# Shaping a minibinder for an N-acetyltransferase domain protein

The target is an N-acetyltransferase domain-containing protein from the Terrabacteria group.

Target sequence: MDIEKIYGDLPTLETDRLILRKITGEDVEDMFSYGSNDEVSKYVSWDTHRTLEDTKEFIDFVLGQYKNKKAAPWGIEYKENGKLIGTIEYIGWQPRHNSAEIGYVLHQEYWGKGITTEAAKELLAFGFNKMELVRVQARCLTENIGSQRVMEKIGMSYEGTTRKGMFIKGKHRDLKVYSILVEEFLTS

Starting binder sequence: MRQKTVEEVVLTPKFQKHSRKFGRMFESLILDNLEEGVETEEEAEEAAKSISNVSKDDLLEILLD

Structure prediction before any mutation:
């Protein structure tokens, strides 16, 4: 599977409550509202956004990825109010191994409502059905209990902890690794 | 001039600067370029064309020793 075949025309996906779509320049204020929240950025590799310009720089990077047909996130739009409330993406897609990693971030007011789980299940379906993936993994800091719950709710299995597995914000961090296989997804 | 190892890249100040702005999508792009082999200044300049919001000079510093 060729990366440009997928990212050259990134499809809009839809769930009961969500639209997974390309991010646009009009999303800057919605994204800043969660990107500027220290609780949302607590366990991620990027710095909390302090100004709208920080968020605009990220959006400009993403728009460039779409233009260059490179890996890029979907924006998570909440249908009820039309707002962008987060992002979800595949990271490190390796077509010759049919594997990728999933990552996401969600506005704090939408936590505890099954929204991340709903978005992740839709992206898993896309990965297994359209990207020919056989394995999807997710990694989280050992302290990030919320992410661990999402991984369990989407049917992932715990594989272990990579000791000092990633250099994040000036420190070598331990990461819990979860994964789901295509045959597990199809029978779930 | 030679391509850096993954360990050398991730500790490079310019890599950390851009990772803190753009997150793991940026990290993944850099690692993909290392895997494909970027061994010369010309190859790094070509890679820079497909990585938005990062200067050619920053990519040279990140990828090559």
């Amino acid at each position: 599977m060729d990366i440009e075949k997928i990212y050259g025309d990134l499809p809009t996906l839809e769930t009961d409550r969500l639209i997974l779509r390309k991010i646009t320049g009009e999303d800057v204020e919605d994204m800043f509202s969660y990107g500027s929240n220290d609780e949302v950025s607590k366990y991620v590799s990027w710095d909390t956004h302090r100004t709208l310009e920080d968020t605009k720089e990220f959006i400009d990077f993403v728009l460039g990825q779409y233009k260059n047909k490179k890996a890029a996130p979907w924006g998570i739009e909440y249908k009820e109010n039309g707002k962008l409330i987060g992002t979800i993406e595949y990271i490190g897609w390796q077509p010759r191994h049919n594997s990728a990693e999933i990552g996401y971030v969600l506005h704090q007011e939408y936590w505890g409502k099954g929204i991340t789980t709903e978005a992740a299940k839709e992206l898993l379906a896309f990965g297994f059905n359209k990207m020919e993936l056989v394995r999807v993994q997710a990694r989280c800091l050992t302290e990030n209990i919320g992410s661990q719950r999402v991984m369990e709710k989407i049917g992932m299995s715990y594989e272990g902890t990579t000791r000092k597995g990633m250099f994040i914000k000036g420190k070598h961090r331990d990461l819990k690794v979860y994964s789901i296989l295509v045959e597990e997804f199809l029978t779930s | 001039m030679r391509q850096k190892t993954v360990e050398e890249v991730v500790l490079t100040p310019k890599f950390q600067k851009h990772s803190r702005k753009f997150g793991r999508m940026f990290e993944s792009l850099i690692l993909d370029n290392l895997e494909e082999g970027v061994e010369t200044e010309e190859e790094a300049e070509e890679a820079a064309k497909s990585i938005s919001n990062v200067s050619k000079d920053d990519l040279l510093e990140i990828l090559l020793d």

Every structure and every effect on binding described here is a computed prediction, not a measurement.

## The second and third helices

What happens with S19L, in the binder's second helix? The replacement is predicted to be helpful and is carried forward. Serine only grazes target S45 and W46, whereas the larger leucine rests against S45. Binder M25 also shifts toward target F58 and V62, so the benefit may not be purely local.

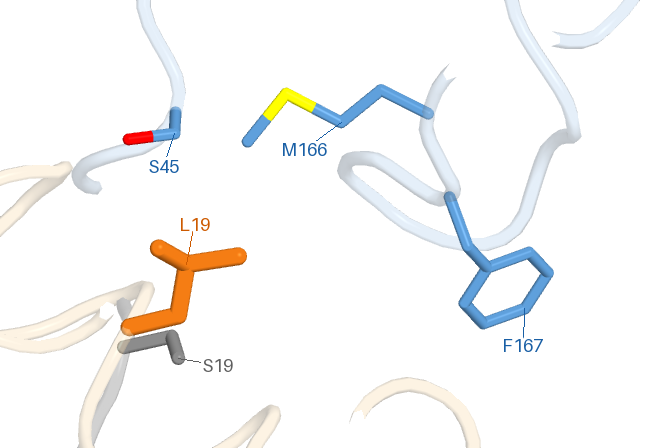
S19L beside target S45, M166 and F167, with the old side chain in gray, the new one in orange and target residues in blue. Throughout, dashed lines are the polar contacts of just the one model drawn; a bond that most other predictions lack is treated as absent in the text.

How do V10A, E27L and E35H fare together? This variant underperforms the best design so far in silico. Binder positions 10 and 27 make only glancing contact before and after. The likeliest cost is at 35, where histidine gives up glutamate's salt bridge to target R96.

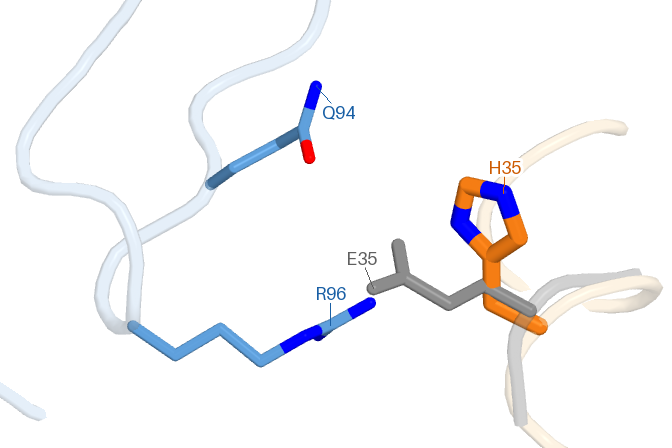
E35H with target Q94 and R96.

What does F22S do on its own? Predicted affinity is lower. The binder's phenylalanine lies against target E57, F58 and F61, while serine reaches only F61. This aromatic patch probably needs a large nonpolar partner to cover it.

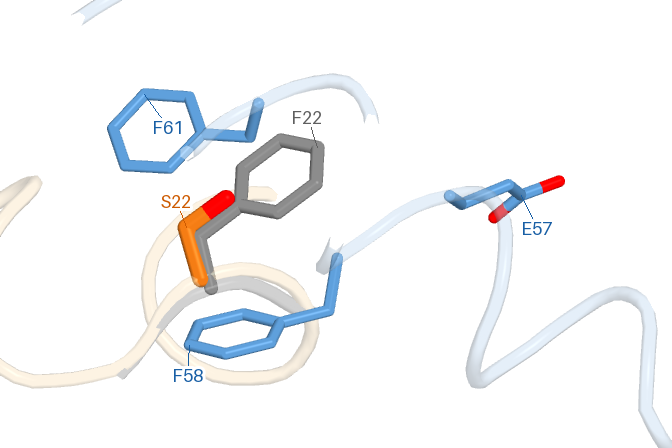
F22S beside target E57, F58 and F61.

## Around target F61 and I91

Does N53Q, in a binder loop, make a difference? It is predicted to be harmless, but brings no gain and is not kept. Glutamine, one carbon longer, settles against target D60 and F61, which asparagine only brushes. Closer contact alone is apparently not enough.

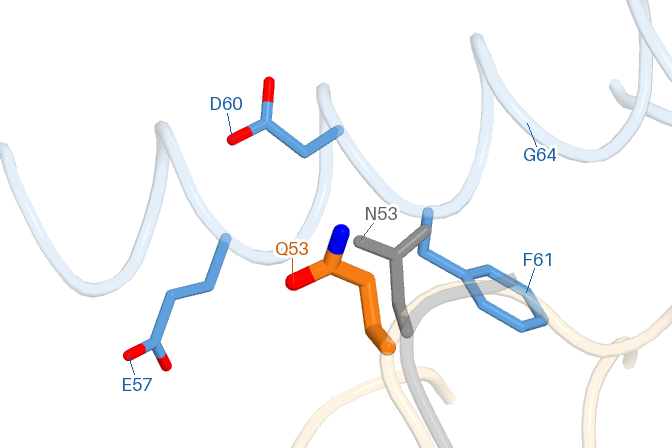
N53Q near target D60 and F61.

What about R24P, M25L, I30V and N33A, all in the binder's third helix? The combination is computed to be favorable and becomes the best design so far. Proline keeps arginine's contact with target I91, giving up contact with M166 and a salt bridge to E101 but removing a positive charge near R139. Leucine lies against target F61, A71 and I91, a largely nonpolar site that plausibly suits it. Binder positions 30 and 33 make no lasting contact, while D32 gains a hydrogen bond to target Q94. No single replacement can take the credit.

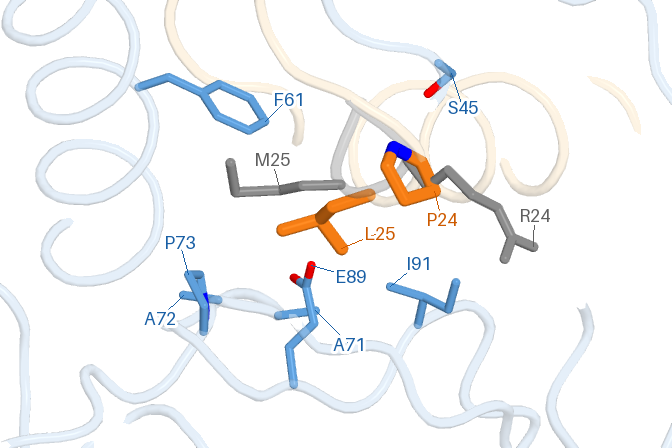
M25L and R24P among target residues including F61, A71 and I91.

Where do R20L, F26M and E27D lead? They are predicted to be very damaging. Leucine preserves the backbone hydrogen bond to target D47 and methionine meets target F61, so the local contacts explain little. Aspartate loses a faint contact with target M166, and farther along the helix the binder's polar links to target Q94 and R96 disappear, which may matter more.

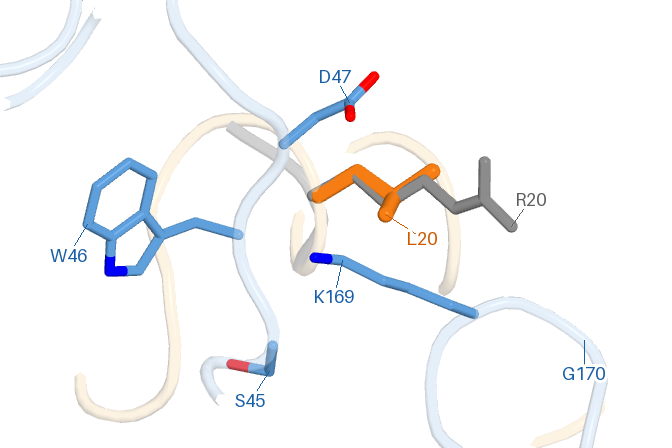
R20L beside target W46, D47 and K169.

How does the design respond to Q16K, E27Q and S52D? Predicted affinity is much lower. Binder Q16 lies against target F167 and hydrogen-bonds to its backbone, and lysine does neither. Binder S52 hydrogen-bonds with target F61 and Q65, whereas aspartate retains only contact with G64. Either loss could be responsible; position 27 has little contact to lose.

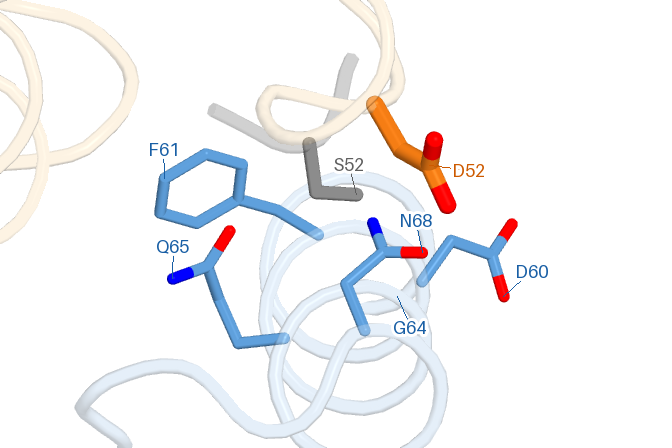
S52D next to target F61, G64 and Q65.

## The site lined by target A71 and E89

What follows from L25H, F26V and S52I? The variant underperforms badly in silico. Histidine gains a hydrogen bond to target E89 and valine touches F61, but isoleucine loses the hydrogen bonds of binder S52. That loss, or the cost of burying a polar ring at 25, may outweigh the new contacts.

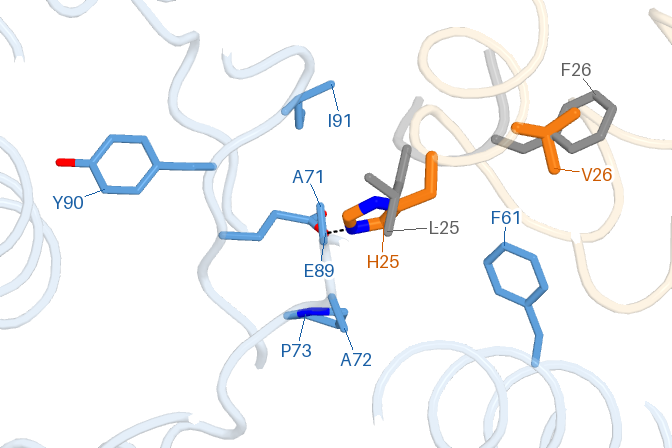
L25H and F26V with target F61, A71, P73 and E89.

And K4R, L11K, L19A and L25M? Together they are computed to be strongly unfavorable. Binder position 4 stays off the interface, and K11 still meets target F167, though it brings a charge toward a nonpolar ring. Alanine loosens the contact with target S45, and methionine trades target I91 for A72 and E89. Several small losses of nonpolar contact may be adding up.

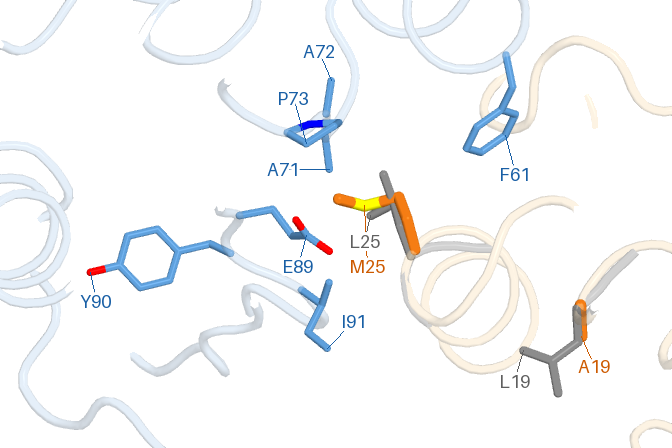
L25M and L19A, shown with target F61, A71, E89 and I91.

What is the effect of K21G, P24K and L25W? They are predicted to be severely harmful. The binder cannot be placed reliably on the target, so its new contacts are unknown. Glycine cannot keep the salt bridge to target E57, lysine may bring positive charge near target R139, and tryptophan may be too bulky for leucine's site.

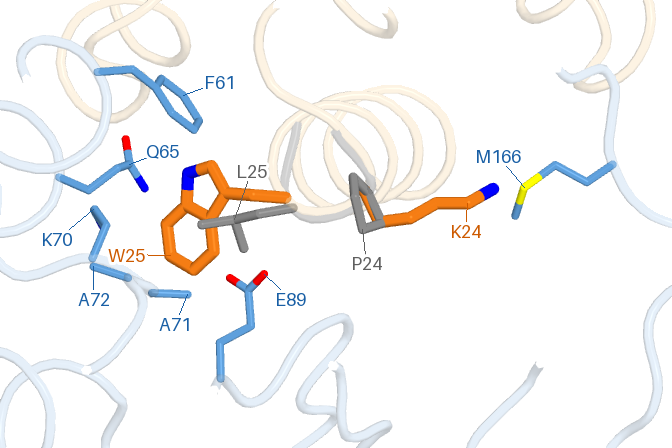
L25W and P24K laid onto the earlier design's pose, with target F61, A71, E89 and M166.

How do L25I, E27W and S52V compare with the best design so far? Predicted affinity is lower. Tryptophan gains contact with target M166, but isoleucine exchanges target I91 for A72, P73 and E89. Valine, which has no hydroxyl, touches only target G64 and loses the hydrogen bonds at binder position 52, a plausible cost.

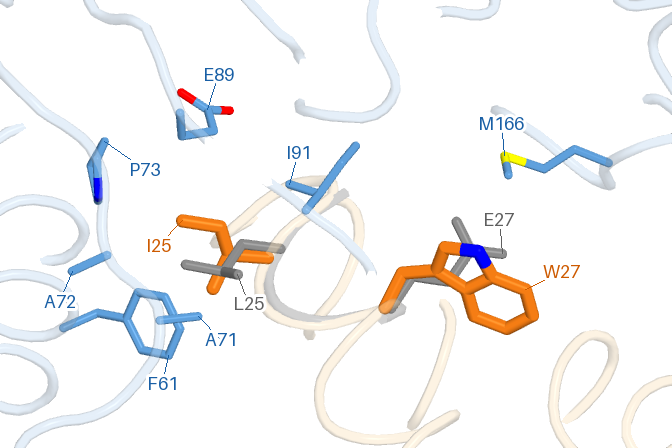
L25I and E27W with target F61, E89, I91 and M166.

What does L25R do alone? It underperforms in silico. Arginine forms a salt bridge with target E89 and hydrogen-bonds to the backbone of A71 and Y90, yet it leaves I91, and binder S52 and D32 lose their hydrogen bonds. The new polar links probably fail to repay those losses and the cost of drawing a charge out of water.

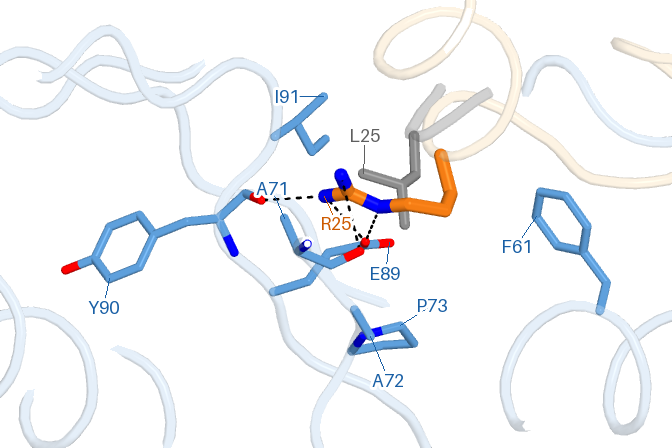
L25R among target A71, E89, Y90 and I91.

## The binder's helices and the stretch from 50 to 53

What if L19S and P24R restore two starting residues, alongside N53G? The set is predicted to be tolerated, with no real change, and is not adopted. Serine loosens from target S45, arginine again sits by target E101 and R139, and glycine loses target F61. Meanwhile binder L25, F26 and S28 gain contacts, which may compensate. Neither L19 nor P24 appears indispensable.

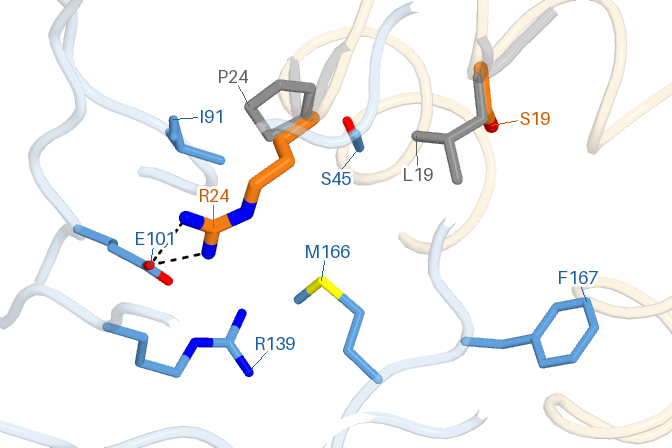
P24R and L19S with target S45, I91, E101 and R139.

How does a variant with F22I, L25H, S50E and S52N perform? It is computed to be highly unfavorable. Histidine hydrogen-bonds to target E89, glutamate pairs with K70, and asparagine still hydrogen-bonds with F61 and Q65. However, binder position 22 loses target F58 and position 25 loses target I91, suggesting that polar links are a poor substitute for this nonpolar contact.

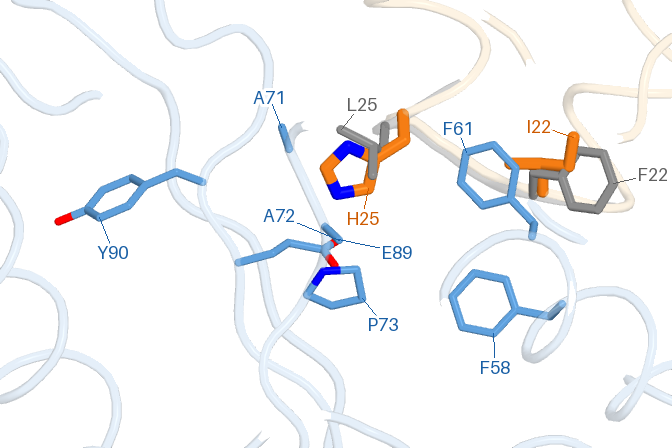
L25H and F22I beside target F58, F61, A71 and E89.

What comes of E43D, N53Q and L63F? This variant outperforms the best design so far in silico and takes its place. Glutamine adds target D60 to the existing F61 contact, binder L29 meets F61, and the backbone of binder S50 hydrogen-bonds to target Q65. Positions 43 and 63 have no persistent target contact, and N53Q alone is neutral in the earlier design, so the source of the gain is uncertain.

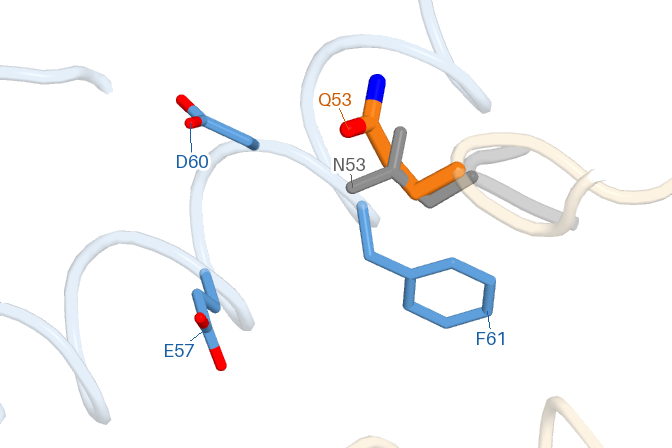
N53Q with target E57, D60 and F61.

What do K21N, D32E and S50I bring? They are predicted to be very harmful. Isoleucine keeps serine's contacts with target Q65 and K70, and binder position 32 only skims the target either way. The clearest loss is the salt bridge from binder K21 to target E57, which neutral asparagine cannot form, though its effect is not isolated.

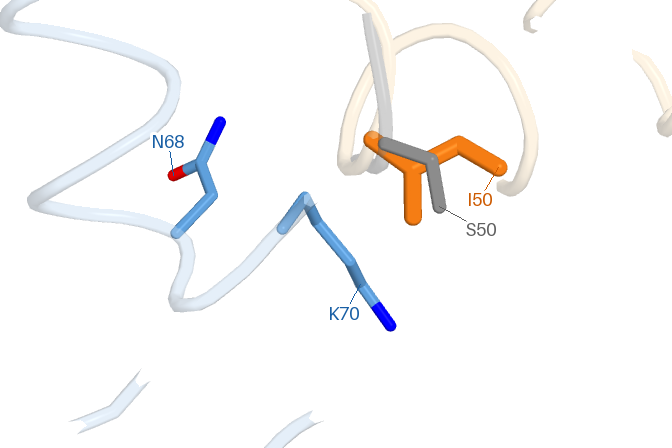
S50I near target N68 and K70.

## What this target wants from a binder

The best design overall carries S19L, R24P, M25L, I30V, N33A, E43D, N53Q and L63F. Its predicted affinity is much higher than the starting design's, and its interface is modelled with confidence.

Final sequence: MRQKTVEEVVLTPKFQKHLRKFGPLFESLVLDALEEGVETEEDAEEAAKSISQVSKDDLLEIFLD

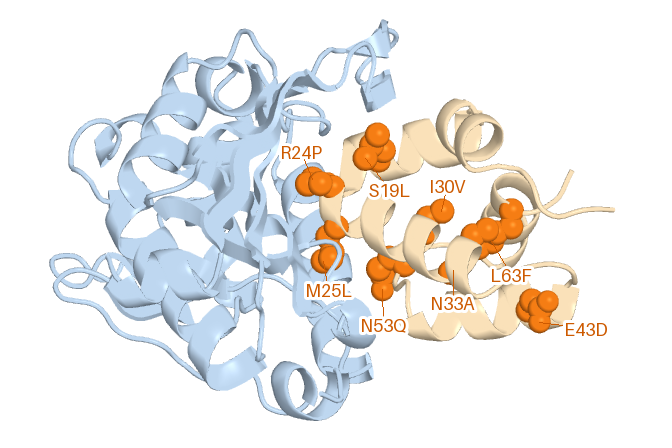
The final complex, with the target in pale blue, the binder in pale orange and side chains that differ from the start as orange spheres.

The predictions favor a nonpolar center: phenylalanine at binder position 22 against target F58 and F61, and leucine at 25 between target F61, A71 and I91, supported by binder L29. Leucine at 19 is helpful in the starting design, although both 19 and 24 allow some choice.

Around that center, they favor a small hydrogen-bonding serine at 52, glutamine at 16 and leucine at 11 by target F167, and a backbone hydrogen bond from 20 to target D47. They also favor a positive charge at 21 for target E57 and a negative one at 35 for target R96. These preferences are less certain, since they rest on modelled contacts and combined replacements.

The predictions argue against shrinking binder F22, replacing S52 with something larger, or putting polar, charged or oversized side chains at 25. A new hydrogen bond or salt bridge appears to be a poor trade when it costs the nonpolar fit at the center.